Researcher: A phenylalanine beside a proline marks a greasy patch on this target, a DUF86 domain-containing protein from a Thermoproteota archaeon. The target sequence is MLRVSCMTYEGSGNKKEKEVDIESLRGSVREVLSYASLVLSRSALNPFVLTRMESEIGLSMEAIRSILLKIDDLMTIVSKEGFTFEKISMEDISSWLPILKRFQIVLENLPSALGPYGDFEIFNLSLRAKKNLSDVVGFLEDLLKRSRRIH

The starting design, a helical minibinder, is SEKLEKMAKEVEEAREEFLEKLYEILEKYDDLDEMAEAVSKITNELYKKLIEIYSKYLDEDEMKFGKLSILDFAEEVYKIVKEAIKKKQQ

Backbone model:
């Protein structure tokens, strides 16, 4: 589980008591990218599923591409060597959050929208993606909220 | 590069095999529920095969191009199926 518990500033030789768990964030983003991209691309390949996603939750192929690309961009950034939370700009967070929140709505509604075309693997993948996505969104929202209070 | 040409060939062969099965299913079934079940089975099989192929040739950073390529093919499949259903309803 991603731990988002501290405002501790991390610097050279920092041993503050509060925790910032960069590896947990990377893990959560990696799992979102893995499960979410599988759910989205696998679902889109089935035209009957795609029809239901468009009619039931308004998810177009263009929106699916946009979500996939944005999640991949996020993974690229957090995977860079030397990544720290201070290197995430508030502009980046503000650009990511709307897309990630749209994807939350998709994942919350996808099992119901799939109906008879869902299978156990898609359902299981969506549950794992939903959990990890919630952690990432919560983390980014906390960073944004704290930045506005401090700055 | 030779590696990417090999990948492209394997992907094309998988897509061609899928399309043959798809057209057979679309011709065979008039009932949409039976058609959807058969189509769902072969799309699940194709997805797994395409991911296996891409994973064999692409590293982690490159996998997004494979997944985007799957979405491009998904648009083609969608059009084929919609046209077939439209013709059966006439």

How does it sit?

Modeller: The binder's second and third helices flank the target's L45, P47 and F48 and run along its helices toward S37 and R65. All structures and binding changes here come from a computational model assessing predicted interfaces, not from measurement.

Researcher: The first replacement is S69A, on the binder's third helix, where the serine has no steady target contact. What happens?

Modeller: Predicted binding is essentially unchanged. Alanine makes no lasting contact either, and the starting design remains the parent sequence.

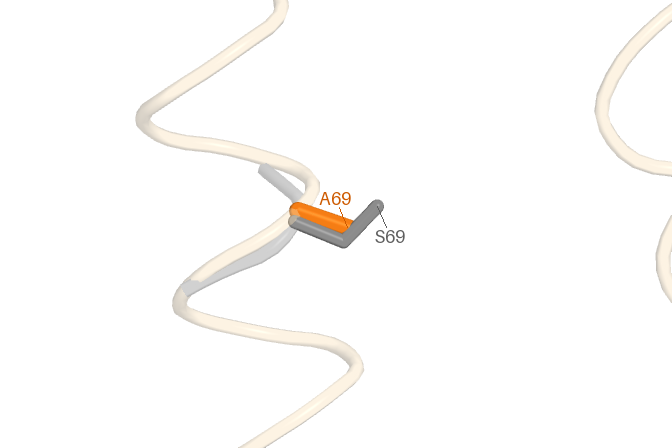
S69A has no target residue near enough to draw; close-ups show old side chains in gray, new ones in orange and target residues in blue. Throughout, dashed lines are the polar contacts of just the one model drawn; the text follows the consensus of the predictions, so the two can differ.

Researcher: What about N44H, Y78F and I85L together? N44 hydrogen-bonds to target R42, Y78 rests on target P47 and L50 and bonds to E54, and I85 touches target F48.

Modeller: The mutant is expected to bind about equally well and is not kept. H44 still bonds to R42, F78 retains the packing without the E54 bond, and L85 only grazes F48. The tyrosine hydroxyl seems dispensable in this combination.

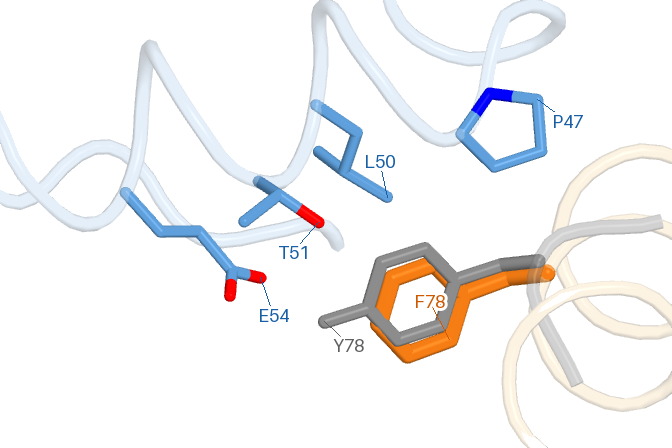
Y78F with target P47, L50, T51 and E54.

Researcher: On the second helix, Y47 lies against target L38, S41, R42 and L45 and hydrogen-bonds to S41. How does Y47H fare?

Modeller: No real change in binding is predicted, so the parent sequence stands. Histidine loses L45 but keeps the S41 bond and adds one to the R42 backbone, perhaps an even trade.

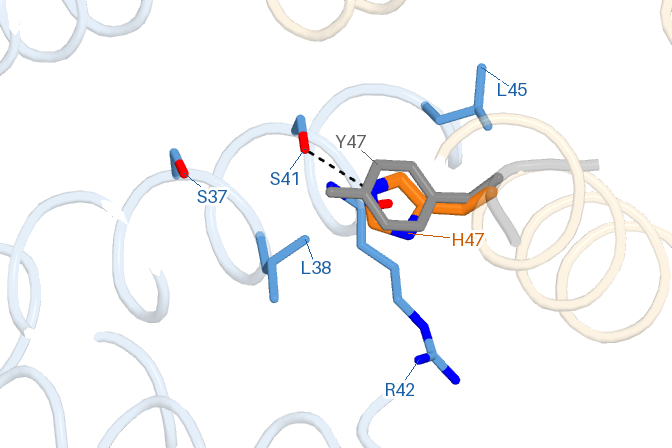
Y47H with target S37, L38, S41, R42 and L45.

Researcher: And V11A, on the first helix, away from steady target contact?

Modeller: Expected binding stays level, and the replacement is dropped. Alanine is equally uninvolved in the interface.

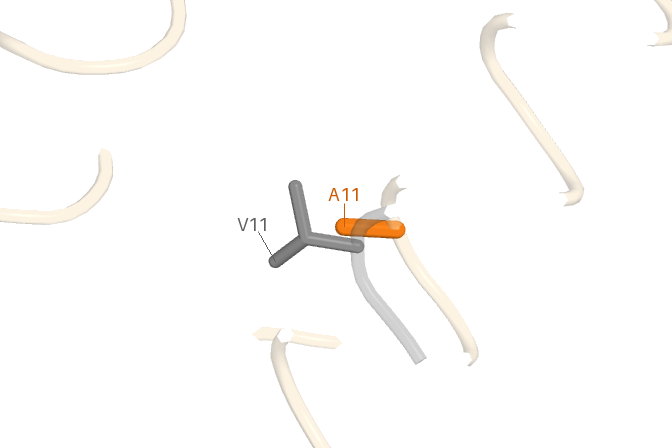
V11A, with no target residue close enough to show.

Researcher: Y47D puts an acid in place of the ring that contacts target L38, S41, R42 and L45. Does that matter?

Modeller: Predicted binding barely moves, and the parent sequence stays. Aspartate bonds to S41 and forms a salt bridge with R42, which may offset the lost packing on both leucines.

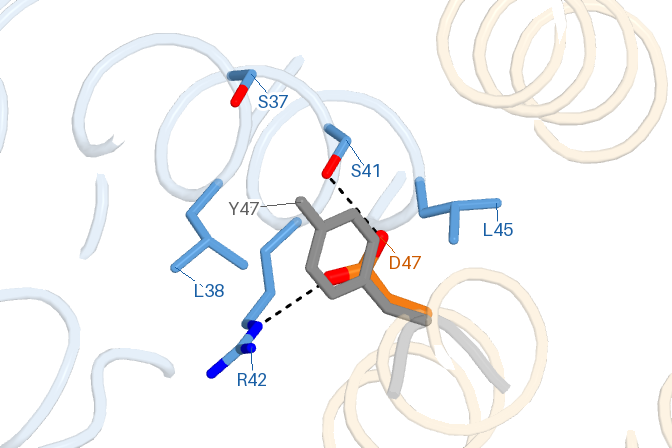
Y47D with target S37, L38, S41, R42 and L45.

Researcher: Consider D72E, V77K and Y78I. D72 pairs with target R65, V77 touches target P47, and Y78 contacts target P47, L50 and E54.

Modeller: This mutant is expected to be a much weaker binder and is discarded. E72 and K77 make no steady contacts, while I78 still reaches P47 and L50. Losing both a salt bridge and nonpolar cover for the proline could explain it, though the replacements cannot be separated.

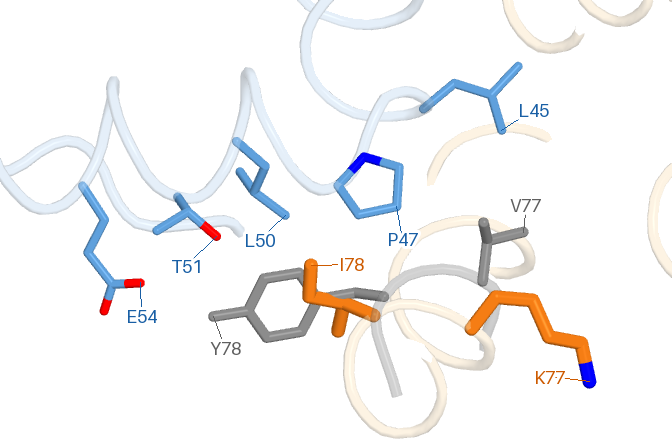
Y78I and V77K with target L45, P47, L50, T51 and E54.

Researcher: T43 sits against target L45 and N46. What does T43L do?

Modeller: It is predicted to diminish binding, so threonine stays. Leucine touches the same residues, but binder V39, L46 and L71 lose their respective contacts with target P47, L45 and M61. The longer side chain probably nudges the helices off their seat.

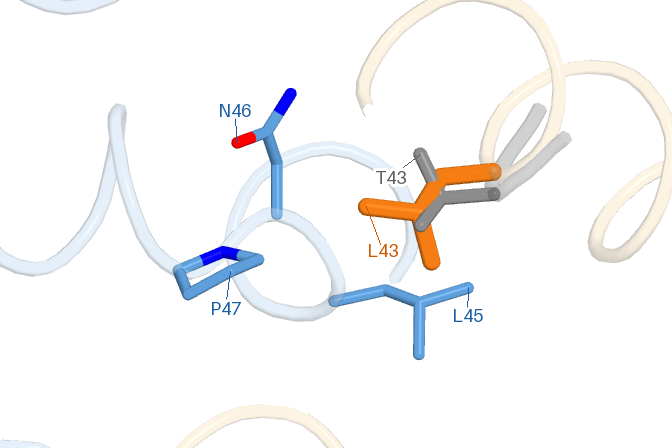
T43L with target L45, N46 and P47.

Researcher: How about M7A, Y47H and K64L? M7 has no steady target contact, Y47 occupies its site by target S41 and R42, and K64 forms a salt bridge with target D72.

Modeller: Together they are predicted to boost binding, and this becomes the parent sequence. L64 lies against target L33 and D72, H47 bonds as it did alone, and binder N44, K67 and I70 gain packing on target R42, L38 and S41, respectively. Since Y47H alone is neutral and A7 makes no contact, the leucine's nonpolar packing is a plausible cause, but no mutant isolates it.

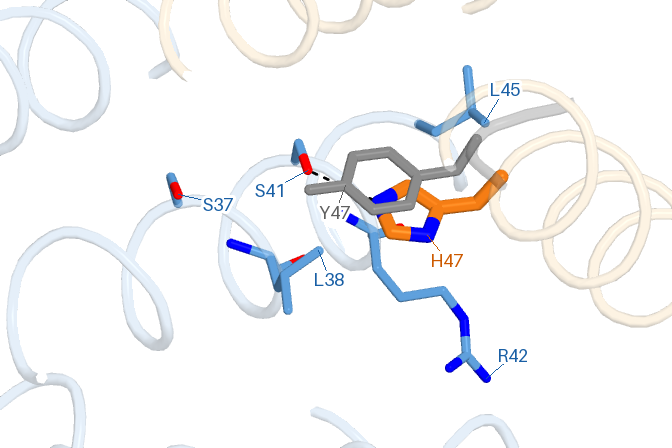
Y47H with target S37, L38, S41, R42 and L45.

Researcher: From there, take H47S, A74I and Y78V. H47 bonds to target S41 and R42, A74 touches target L45, and Y78 covers target P47 and L50.

Modeller: A far weaker binder is expected, and it is rejected. No reliable binding arrangement emerges, so new contacts cannot be read. Isoleucine may crowd L45 while the two smaller residues leave gaps.

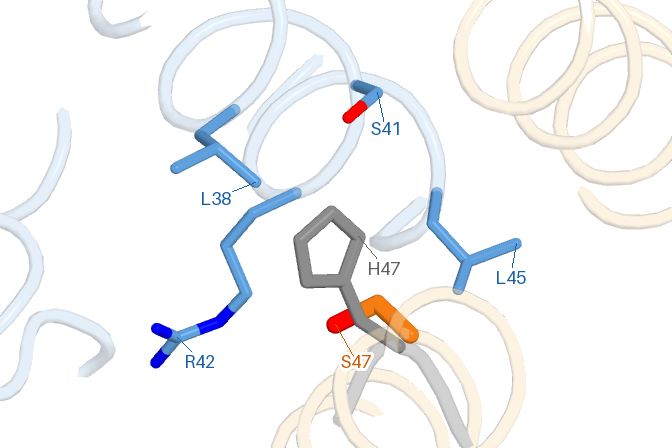
H47S, overlaid on the parent sequence's pose, with target L38, S41, R42 and L45.

Researcher: Binder I51 leans on target L38. What comes of I51M?

Modeller: Binding is predicted to hold steady, and isoleucine is retained. Methionine also touches L38, so either nonpolar chain seems adequate. Elsewhere, binder E60 gains a salt bridge with target R30, and N44 loses a bond to target D119.

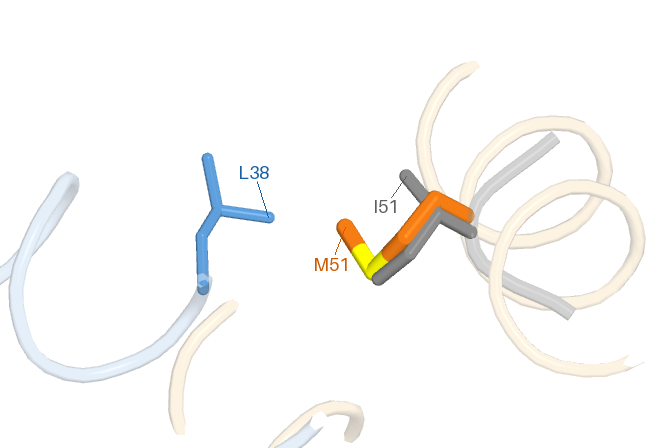
I51M with target L38.

Researcher: In the parent sequence, N44 touches target R42 and bonds to D119. What about N44Y?

Modeller: The predicted effect is negligible, and it is not adopted. Tyrosine keeps R42 and bonds to target E121 instead, apparently exchanging one acidic partner for another.

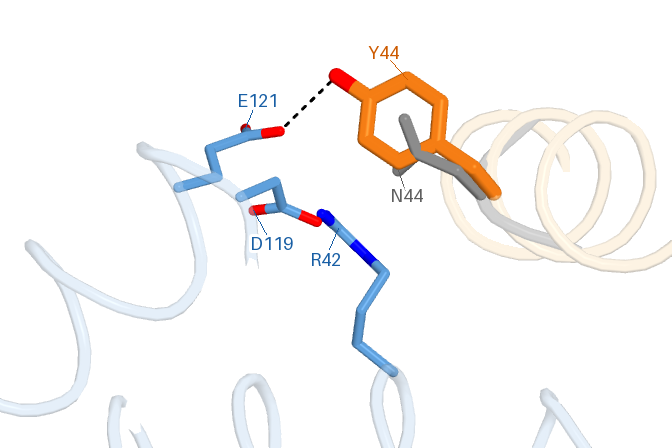
N44Y with target R42, D119 and E121.

Researcher: E37V replaces a second-helix glutamate with no steady target contact. Any effect?

Modeller: Expected binding is much the same, so the parent sequence continues. Valine finds no partner either, although binder N44 stops packing against target R42.

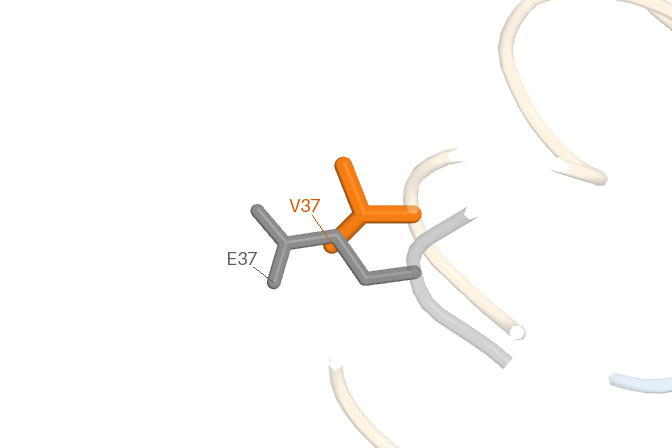
E37V, with no target residue within drawing range.

Researcher: What of A36I, A74W and V81K? A36 touches target F48 and Y117, A74 meets target L45, and V81 sits on target P47 and F48.

Modeller: They are predicted to diminish binding sharply and are set aside. The model cannot place this binder with confidence. Bulk at two alanine sites and a charge against the greasy patch are all possible causes.

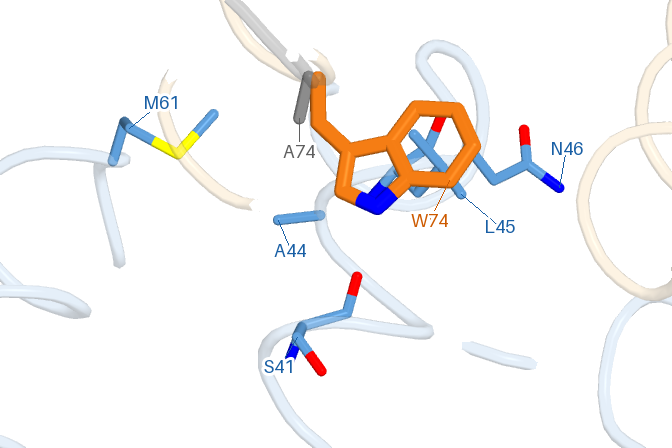
A74W, overlaid on the parent sequence's pose, with target S41, A44, L45, N46 and M61.

Researcher: Then H47Y, L71W and Y78F? H47 bonds to target S41 and R42, L71 nestles among target S41, M61, I64 and R65, and Y78 covers target P47 and L50.

Modeller: The mutant is expected to be a much weaker binder and is dropped. W71 reaches additional target residues, L40, A44 and L68, and F78 keeps its packing. However, Y47 makes no hydrogen bonds, and the links from binder E75 to target R65 and binder N44 to target D119 vanish. Y47 and F78 are tolerated in earlier backgrounds, so I suspect tryptophan distorts the fit despite touching more.

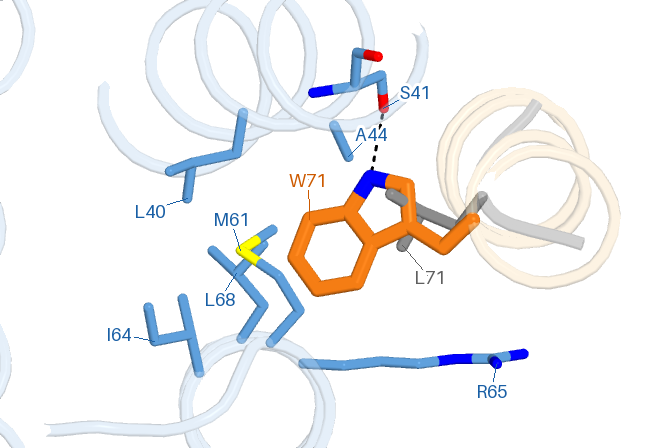
L71W with target L40, S41, A44, M61, I64, R65 and L68.

Researcher: How do T43V, K67E and L71V compare? T43 touches target L45 and N46, K67 bonds to target S37 and touches L38, and L71 fills the site by target M61 and I64.

Modeller: Predicted binding is comparable, and the parent sequence is unchanged. Both valines preserve their predecessors' contacts, and E67 bonds to target S41 instead. Valine resembles threonine in shape, which may be why it fits at 43 where leucine does not.

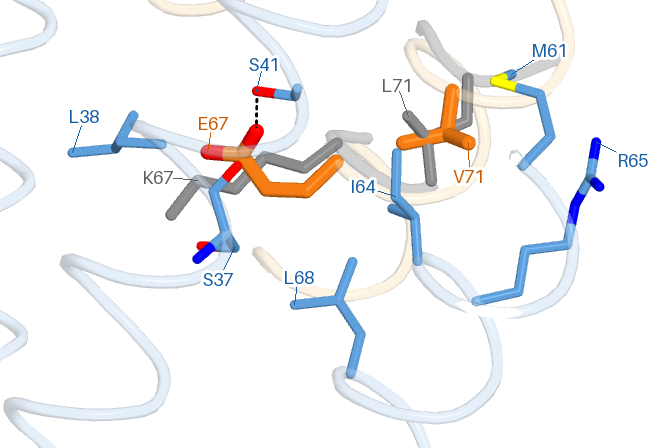
L71V and K67E with target S37, L38, S41, M61, I64, R65 and L68.

Researcher: Binder L46, I70 and A74 all touch target L45, and I70 also meets target S41. What happens with L46Q, I70D and A74L?

Modeller: Binding is predicted to diminish greatly, so none is kept. No trustworthy complex is obtained. Polar groups and extra bulk around L45 probably spoil its nonpolar enclosure.

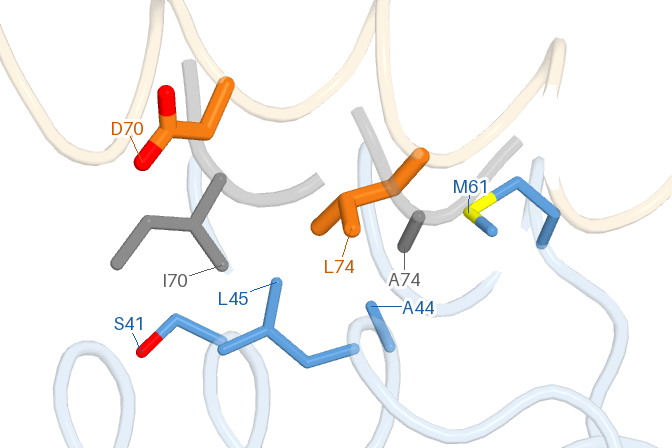
A74L and I70D with target S41, A44, L45 and M61.

Researcher: And N44H alone, replacing the asparagine that contacts target R42 and D119?

Modeller: It makes little predicted difference, and asparagine stays. Histidine bonds to R42 in place of D119, again suggesting an adaptable position.

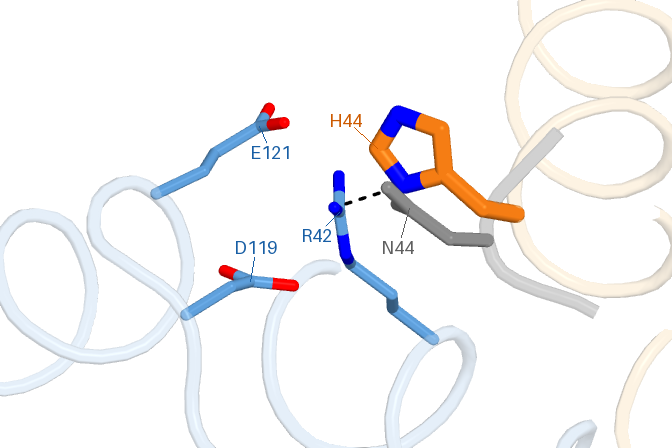
N44H with target R42, D119 and E121.

Researcher: K67 bonds to target S37 and lies against both S37 and L38. What does K67Y do?

Modeller: It is expected to give a stronger binder and becomes the parent sequence. Tyrosine gives up the hydrogen bond but keeps both packing partners, and its ring probably covers them better. Binder E60 also pairs with target R30, but that bridge accompanies I51M without any benefit.

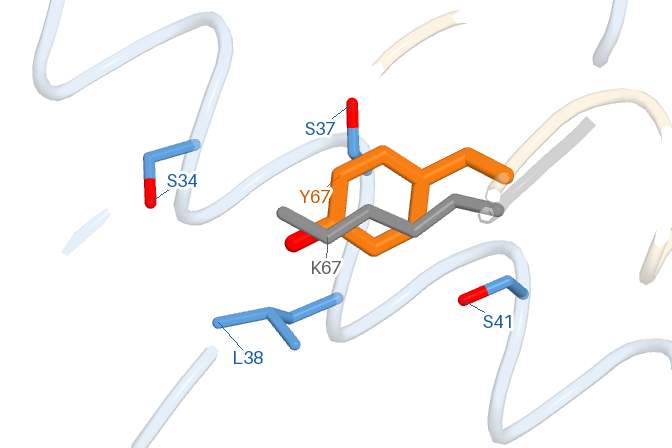
K67Y with target S34, S37, L38 and S41.

Researcher: Which design comes out best overall?

Modeller: The one carrying M7A, Y47H, K64L and K67Y, which is expected to be a much stronger binder than the start. Its sequence is SEKLEKAAKEVEEAREEFLEKLYEILEKYDDLDEMAEAVSKITNELHKKLIEIYSKYLDEDEMLFGYLSILDFAEEVYKIVKEAIKKKQQ

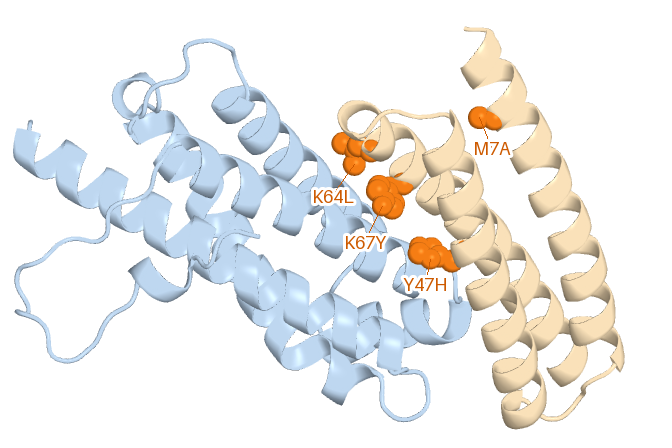
The final complex, with the target pale blue, the binder pale orange and side chains that differ from the start as orange spheres.

Researcher: What does this target want from a binder?

Modeller: The predictions favor a close nonpolar fit around target L45, P47 and F48, supplied by binder M35, A36, V39, L46, I70, A74, V77, Y78, V81 and I85. Position 43 suits a compact threonine or valine, and 71 a leucine or valine. Tyrosine is favored at 67, and possibly leucine at 64. The best design retains the acids D72 and E75 beside target R65, while position 44 accepts varied hydrogen-bonding residues and 47 accepts tyrosine, histidine or aspartate.

The predictions argue against leucine at 43. They also caution against enlarging A74, putting tryptophan at 71, or adding charge at 70, 77 or 81, although those warnings all come from combined replacements.